Designing an antibody against a bacterial Toprim domain

The target is a bacterial Toprim domain-containing protein, possibly just one domain of it. Its site spans helices, strands and loops, mixing charged residues with hydrophobic ones.

Target sequence: MDGERIVIVEGITDKRKIKKILAEDIEIICTHGTLGIERMEELILDYNLDERRVYILVDEDDSGYKLRKQLTAELPHAVHIYIDKAFREVAATPEPELARALLNRHFKVKSIYLI

Starting antibody Fv: VH: QVQLTESGPGLVAPSQSLSITCTVSGFSVKYARFHWVRQPPGKGLEWLVVITSNDQIFYNSALKSRLSISKDNSKSQVFLKMNSLQTDDTAMYYCARTQKEDYWGQGTTLTVSS VL: DIELTQSPATLSVTPGDSVSLSCRASQSVRRRFHWYQQKSHESPRLLIKYVSILESGIPSRFSGSGSGTDFTLSINSVETEDFGMYFCQQRKRYPYTFGGGTKLEIK

Structure prediction before any mutation:
């Protein structure tokens, strides 16, 4: 459990896309949008987010900016993964672009997505 | 079985620098989260610094300019360094891991005296 | 920095008594709040994490409650091994901070 990585995304479509690209088994959790205080505290406790290697990968739109700000305030140790703003959404980001963003954070990605 | 053991110089003169080592057994230090905490004689606990599982470092605000923390994964060690020691730096120094379970070393005493 | 104020400073009790220790935060720490015990000549030991969750191996006579700024550690029927120092800690915001401690001593 020590040092186990976890990725936080907004929705199930994002999770599925990232799982398809990854060449390793990584725990991915969905917030399903911005979080109320009680839900944030539940996630922190249930997934041990204060102590784990946390990565934030959310959309580059208004809801994504709000969620990233919330998560940053609660989890200052989290590492941020950004998509190109031109695509706005993780789910709309081309697989090679998303694979490169993950690779830059030292995740293993399937070679078919590296152009 | 997890064990943390602090070792340090014991006695140092004012204005000198401190280096304290936390030696770890029973788990890898590479992705673990480590704190340093001190306790002056007869007083409470003072949190000093953390190195997180992603190697980010957060410092006690008042001591930030004098502290550094590092680790050596191959030796299973975490280091605390403190500059410009004064007599009020006299304390027991603990290393602690706060992952799923909370582990503390036994502490090592530092006395700053001429 | 978030200040934690513990009260009382000292609590003198007879084994078998039930006691409560108070800790107040200068601003909300929500539930990122923990209790430590430190017996004489020992390292601190985590008792309760996230306000109310007992650490593994901690007797059920210990309990925690509260939220936001006001927190309580309760010991139901104090035993002789419970005497020592008790510290609260917040982990909501860096720098992490401890309270000044409550000494639980035999009457």
């Amino acid at each position: 459990m020590d040092g186990e990585r976890i990725v936080i995304v907004e929705g199930i479509t994002d999770k599925r896309k990232i799982k398809k690209i990854l060449a390793e088994d990584i725990e991915i959790i969905c917030t399903h949008g911005t979080l109320g205080i009680e839900r944030m505290e539940e996630l922190i406790l249930d997934y041990n987010l204060d102590e784990r290697r946390v990565y934030i990968l959310v959309d580059e739109d208004d809801s994504g900016y709000k969620l990233r700000k919330q998560l940053t305030a609660e989890l200052p140790h989290a590492v941020h993964i950004y998509i190109d703003k031109a695509f706005r959404e993780v789910a709309a980001t081309p697989e090679p672009e998303l694979a490169r963003a993950l690779l830059n954070r030292h995740f293993k990605v399937k070679s078919i997505y590296l152009i | 079985q997890v064990q943390l053991t602090e070792s340090g110089p014991g006695l140092v003169a004012p204005s000198q620098s401190l280096s304290i080592t936390c030696t770890v057994s029973g788990f890898s230090v590479k992705y673990a989260r480590f704190h340093w905490v001190r306790q002056p004689p007869g007083k409470g606990l003072e949190w000093l610094v953390v190195i997180t599982s992603n190697d980010q470092i957060f410092y006690n605000s008042a001591l930030k300019s004098r502290l550094s923390i590092s680790k050596d994964n191959s030796k299973s060690q975490v280091f605390l360094k403190m500059n410009s020691l004064q007599t009020d730096d006299t304390a027991m120094y603990y290393c602690a891991r706060t992952q799923k379970e909370d582990y503390w070393g036994q502490g090592t005493t530092l006395t700053v005296s001429s | 920095d978030i200040e934690l104020t513990q009260s009382p400073a000292t609590l003198s009790v007879t084994p078998g008594d039930s006691v409560s220790l108070s800790c107040r935060a200068s601003q909300s720490v929500r539930r990122r709040f923990h209790w430590y015990q430190q017996k004489s000549h020992e390292s601190p030991r985590l008792l309760i994490k996230y306000v109310s969750i007992l650490e593994s191996g901690i007797p059920s006579r210990f309990s925690g409650s509260g939220s936001g700024t006001d927190f309580t550690l309760s010991i139901n029927s104090v035993e002789t091994e419970d005497f020592g120092m008790y510290f609260c800690q917040q982990r909501k915001r860096y720098p992490y901070t401890f309270g000044g401690g409550t000494k639980l001593e035999i009457k």

All structures and outcomes here come from modelling, and none from experiment. Antibody residues are marked heavy or light and numbered sequentially along each chain. Each mutant is compared with the template, the best design so far.

1. What do heavy F27L and R33F do together? In CDR-H1, F27 grazes target D2, while R33 forms a salt bridge with target E51 and a hydrogen bond to the D50 backbone.

Result: The pair is predicted to strengthen binding and becomes the template. Heavy L27 still grazes target D2, and heavy F33 packs against target E51 and H77. Aromatic packing may suit this spot better than charge, though neither mutation is tested alone.

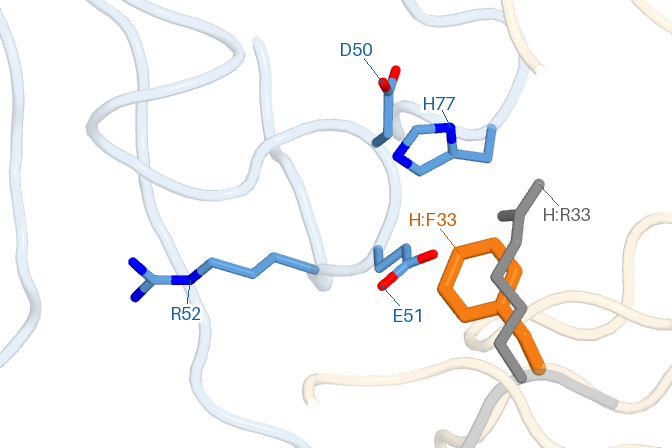
Heavy R33F near target D50, E51, R52 and H77, with the old side chain gray, the new one orange and the target blue. Only one of the repeated predictions is pictured each time, with dashes for its possible hydrogen bonds; a bond that most other predictions lack is treated as absent in the text.

2. How do heavy Y31T and light Y50H fare? Heavy Y31 rests on target R53. Light Y50, in CDR-L2, contacts target L45 and hydrogen-bonds to D50.

Result: This mutant ranks higher, and both mutations carry forward. Light H50 keeps only the target L45 contact, and heavy T31 meets target E4. Heavy S53 gains hydrogen bonds to target E4 and R53, so the smaller side chains may let neighboring loops settle better.

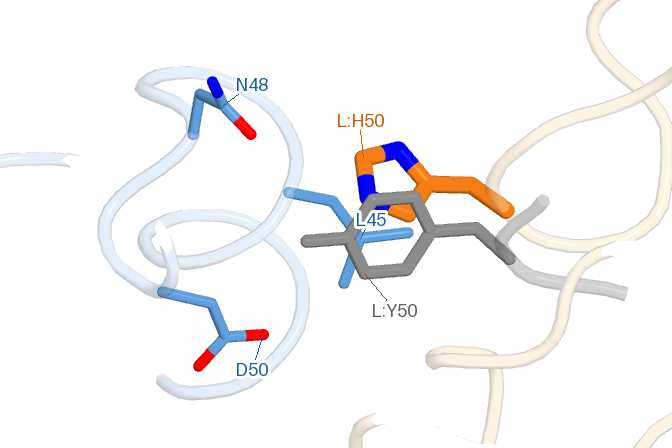
Light Y50H beside target L45, N48 and D50.

3. What follows from heavy F33G with light V29I? In the template, heavy F33 lies against target E51, R52 and H77, while light V29 only brushes target E41.

Result: Binding is predicted to be far worse. Neither new residue holds a steady contact. Losing the ring is the likelier cause, although the light mutation may contribute.

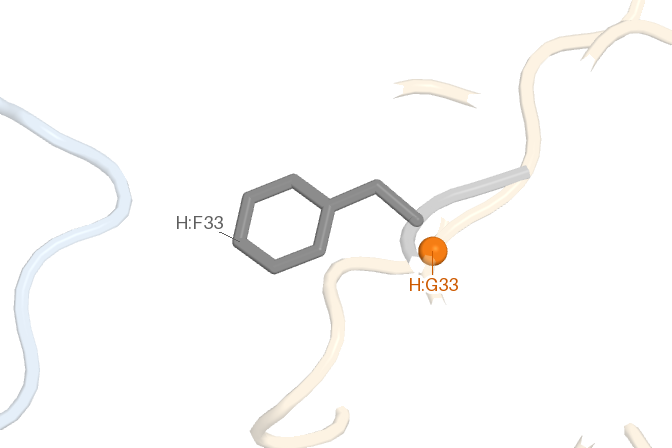
Heavy F33G, with the template overlaid on the mutant's pose and no target residue near enough to draw.

4. What is the effect of light K92D? This CDR-L3 lysine makes only a glancing contact with target E74.

Result: The mutation is expected to reduce affinity sharply. Light D92 makes no lasting contact. A negative charge near target E74 is probably repelled, so even a marginal position can matter.

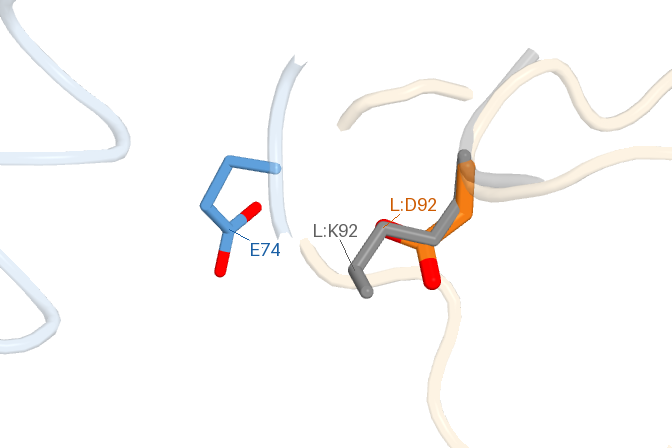
Light K92D beside target E74.

5. How does heavy Q56S compare? In CDR-H2, Q56 packs against target H77 and hydrogen-bonds to its backbone.

Result: The mutant ranks lower. Heavy S56 scarcely reaches target H77, suggesting that serine is too short to replace glutamine here.

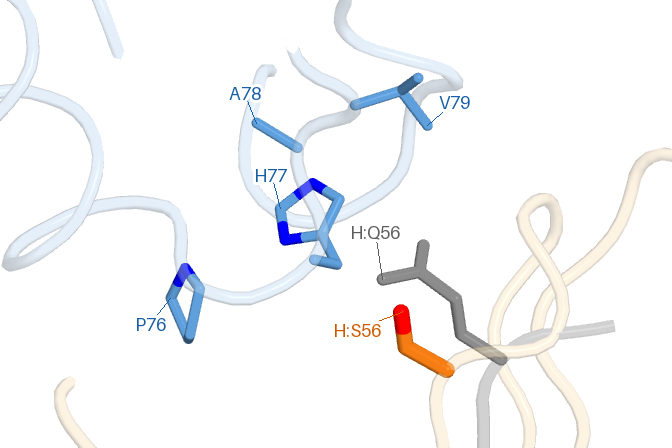
Heavy Q56S near target P76, H77, A78 and V79.

6. What happens with light R32N? This CDR-L1 arginine forms salt bridges with target E41, D50 and E74 and leans on I44.

Result: The change is computed to be highly unfavorable. The model cannot place the antibody with confidence, probably because short, neutral asparagine cannot bridge the acidic cluster.

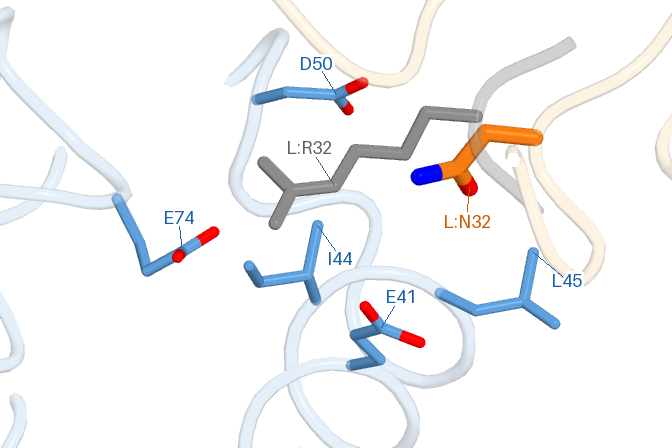
Light R32N among target E41, I44, L45, D50 and E74.

7. What does heavy N54S do? In CDR-H2, N54 sits against target R53.

Result: Predicted binding is essentially unchanged, and the template stays. Heavy S54 just skims target R53 and V79, so the asparagine's amide appears dispensable.

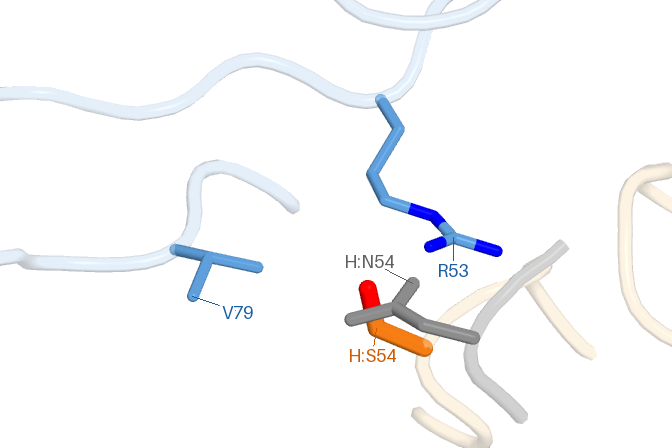
Heavy N54S beside target R53 and V79.

8. How do heavy F33P and light Y94F perform? Heavy F33 covers target E51, R52 and H77, and light Y94, in CDR-L3, rests on target P76.

Result: Together they are predicted to weaken binding greatly. The pose shifts, and heavy P33 has no stable contact, while light F94 still meets target P76. Proline is the likelier culprit, since it removes the aromatic ring and constrains the backbone.

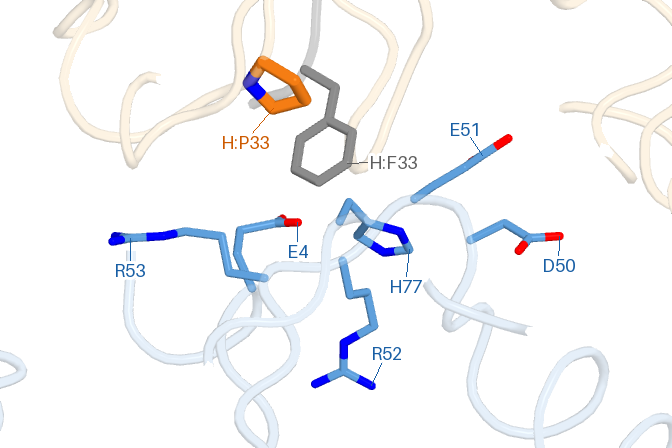
Heavy F33P near target E51, R52 and H77.

9. What about heavy F33Y? It adds a hydroxyl to the ring that touches target E51, R52 and H77.

Result: This mutant ranks far lower. Heavy Y33 retains only target H77, and nearby contacts with target E4 and R53 are lost. The site may have no room for the hydroxyl.

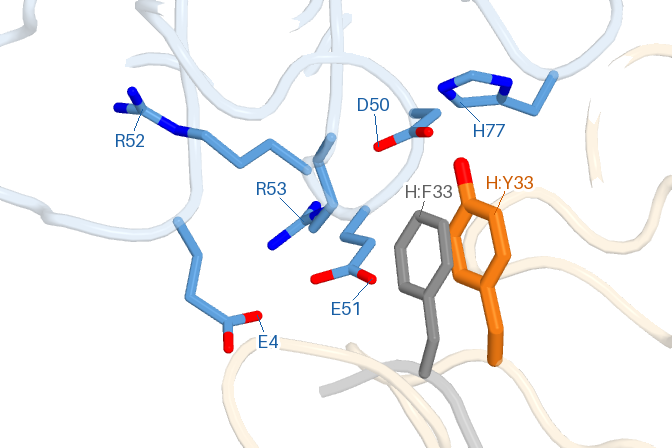
Heavy F33Y near target E51, R52 and H77.

10. What comes of heavy T31Y with light R31I? Heavy T31 touches target E4. Light R31 forms a salt bridge with target E38, contacts E41 and L45, and hydrogen-bonds to E41 through its own backbone.

Result: The pair is expected to reduce affinity. The pose moves, heavy Y31 returns to target R53, and light I31 packs on target E41, I44 and L45. The lost salt bridge, the restored bulk of tyrosine, or both could be responsible.

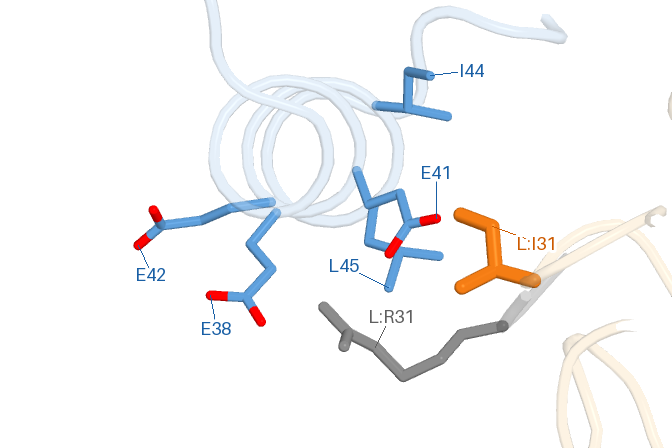
Light R31I near target E38, E41, I44 and L45.

11. How do light R32K and H50Y compare? Light R32 bridges target E41, D50 and E74 and touches I44, while light H50 contacts target L45.

Result: The mutant is predicted to bind much worse. Light Y50 regains its hydrogen bond to target D50, and light K32 pairs with target D50 and E74 but not E41. Lysine may lack the span of arginine's broad guanidinium group, though the tyrosine could share the blame.

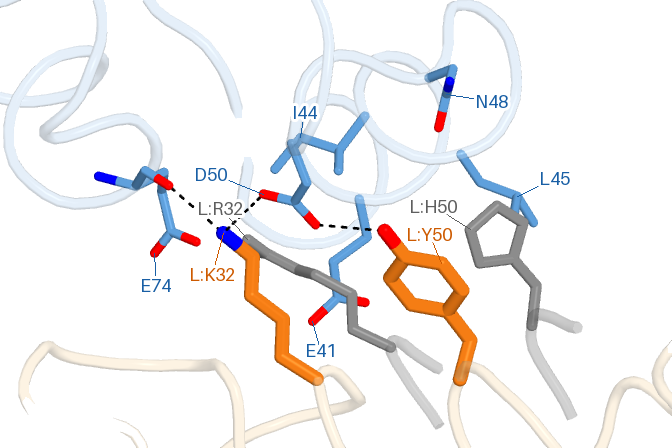
Light R32K and H50Y near target E41, L45, D50 and E74.

12. What do heavy N54S and Q99G do together? N54 touches target R53, and Q99, in CDR-H3, packs against target E51 and hydrogen-bonds to its backbone.

Result: The mutant ranks about level with the template and is not kept. Heavy S54 hydrogen-bonds to target R53, and the backbone of heavy G99 to target N48. Since N54S alone is neutral, the glutamine seems replaceable too.

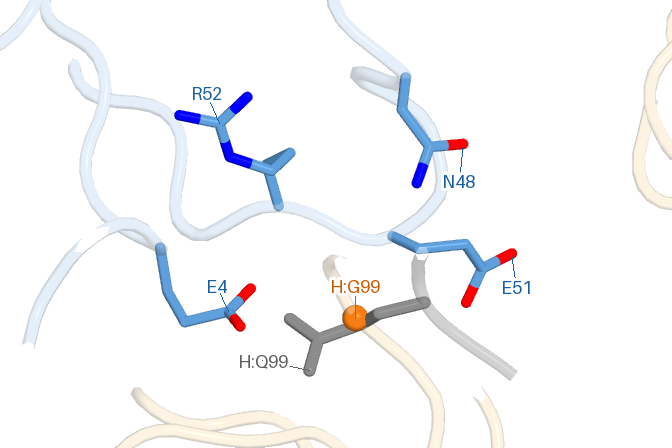
Heavy Q99G near target N48, E51 and R52.

13. What is the effect of heavy Q56R? The glutamine lies against target H77 and hydrogen-bonds to its backbone.

Result: Arginine is computed to be strongly unfavorable. No reliable pose emerges, leaving the cause uncertain, but a longer, charged side chain may fit poorly beside this target loop.

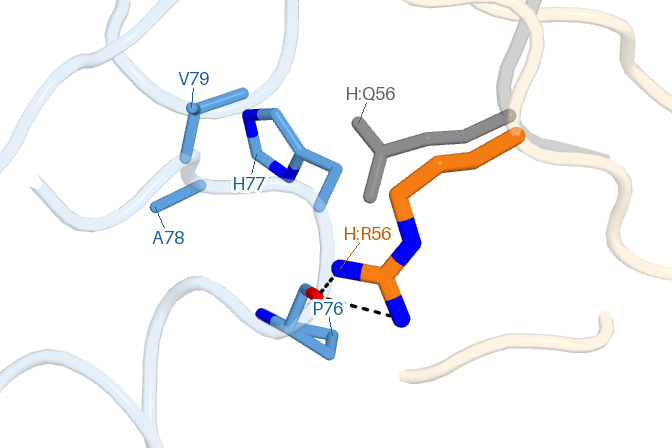
Heavy Q56R near target P76, H77, A78 and V79.

14. How do heavy S53T and Q56A fare? In CDR-H2, S53 hydrogen-bonds to target E4 and R53, and Q56 to the target H77 backbone.

Result: A large drop in affinity is expected. Heavy T53 merely packs on target R53, and heavy A56 makes no steady contact. Both positions lose their hydrogen bonds, and each loss may contribute.

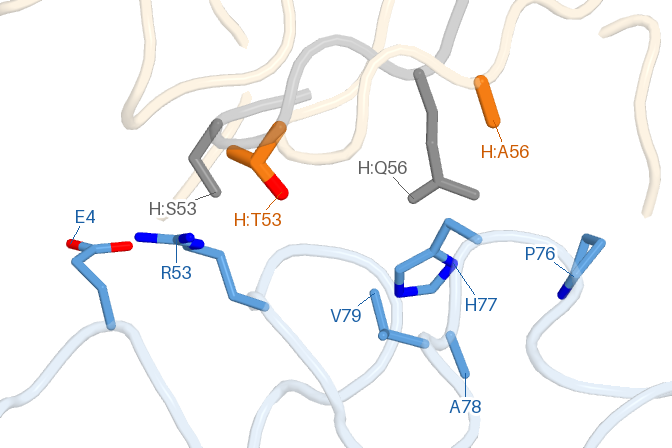
Heavy S53T and Q56A near target E4, R53, P76 and H77.

15. What happens with heavy S53I? The serine's hydroxyl bonds to target E4 and R53, and its backbone also bonds to R53.

Result: The mutation is predicted to weaken binding. Heavy I53 packs against both target residues but keeps only the backbone bond. A small polar group probably suits these charged partners better than a branched hydrocarbon.

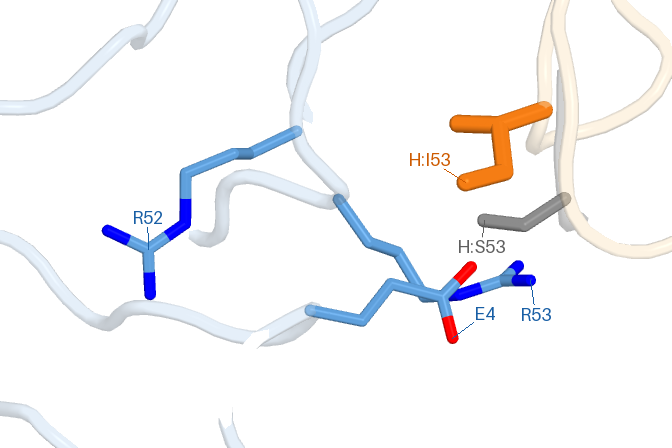
Heavy S53I beside target E4, R52 and R53.

16. What does light R32Q do? The arginine sits on target I44 and pairs with E41, D50 and E74.

Result: The mutant ranks far below the template. As with asparagine, its pose is uncertain. Glutamine is longer but still neutral, which points to a need for positive charge.

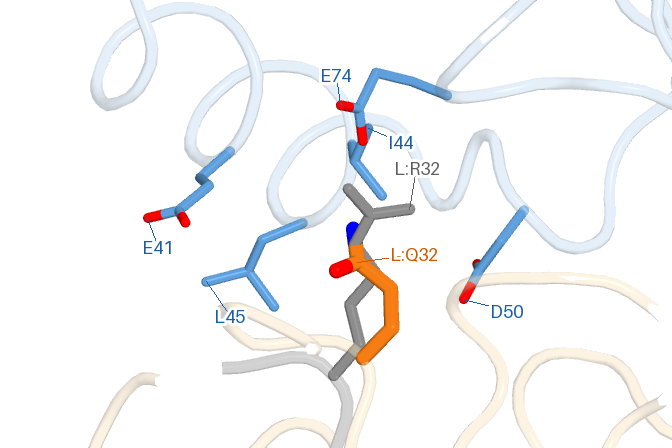
Light R32Q among target E41, I44, L45, D50 and E74.

17. How does heavy N54A compare? The asparagine's one steady contact is with target R53.

Result: Alanine is expected to enhance affinity, and this mutant becomes the template. Heavy A54 still packs on target R53, while light R32 adds packing on target D50 and a hydrogen bond to the E74 backbone. Those gains also appear with the neutral N54S, so the contacts do not explain the improvement.

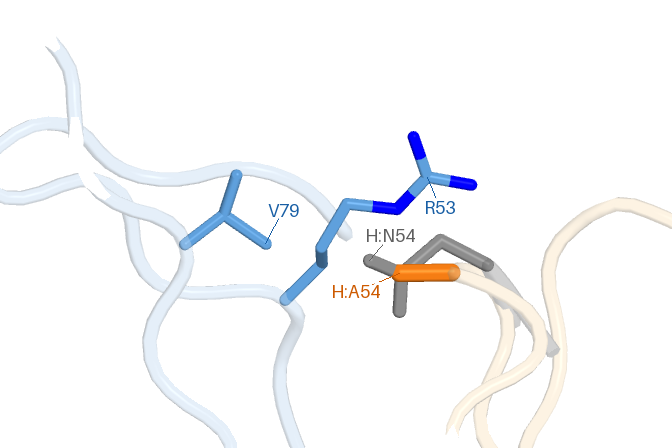
Heavy N54A beside target R53 and V79.

The best design is mutant 17, carrying heavy F27L, Y31T, R33F and N54A with light Y50H. It is predicted to bind far better than the starting antibody, and its interface is modelled with confidence.

Final sequence: VH: QVQLTESGPGLVAPSQSLSITCTVSGLSVKTAFFHWVRQPPGKGLEWLVVITSADQIFYNSALKSRLSISKDNSKSQVFLKMNSLQTDDTAMYYCARTQKEDYWGQGTTLTVSS VL: DIELTQSPATLSVTPGDSVSLSCRASQSVRRRFHWYQQKSHESPRLLIKHVSILESGIPSRFSGSGSGTDFTLSINSVETEDFGMYFCQQRKRYPYTFGGGTKLEIK

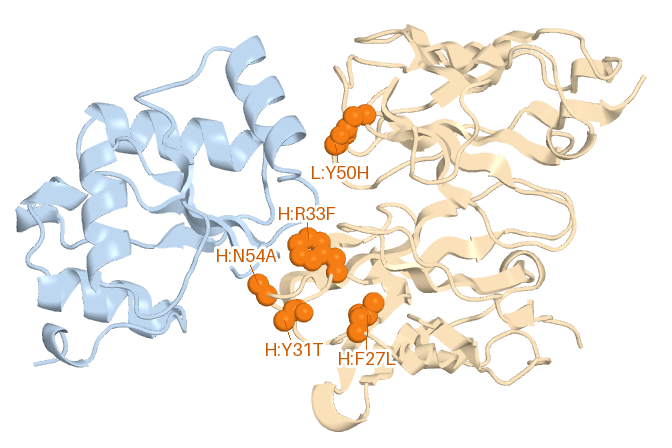
The whole final complex, with the target pale blue, the antibody pale orange and side chains that differ from the start as orange spheres.

Against this target, the predictions favor positive charge facing E41, D50 and E74, above all arginine at light 32. Light R30 adds salt bridges to this cluster, and light R91 pairs with target E51. On the heavy chain they favor phenylalanine at 33 against target E51, R52 and H77, serine at 53 to bond with target E4 and R53, alanine at 54, and glutamine at 56 to reach the target H77 backbone. Light H50 on target L45, and heavy F58 and light Y94 on target P76, supply further packing, though their separate contributions are untested.

The predictions disfavor neutral amides at light 32, aspartate at light 92, tyrosine at heavy 33, branched side chains at heavy 53, and short residues or arginine at heavy 56. Glycine or proline at heavy 33 and lysine at light 32 also look best avoided, although each is tested only alongside another mutation.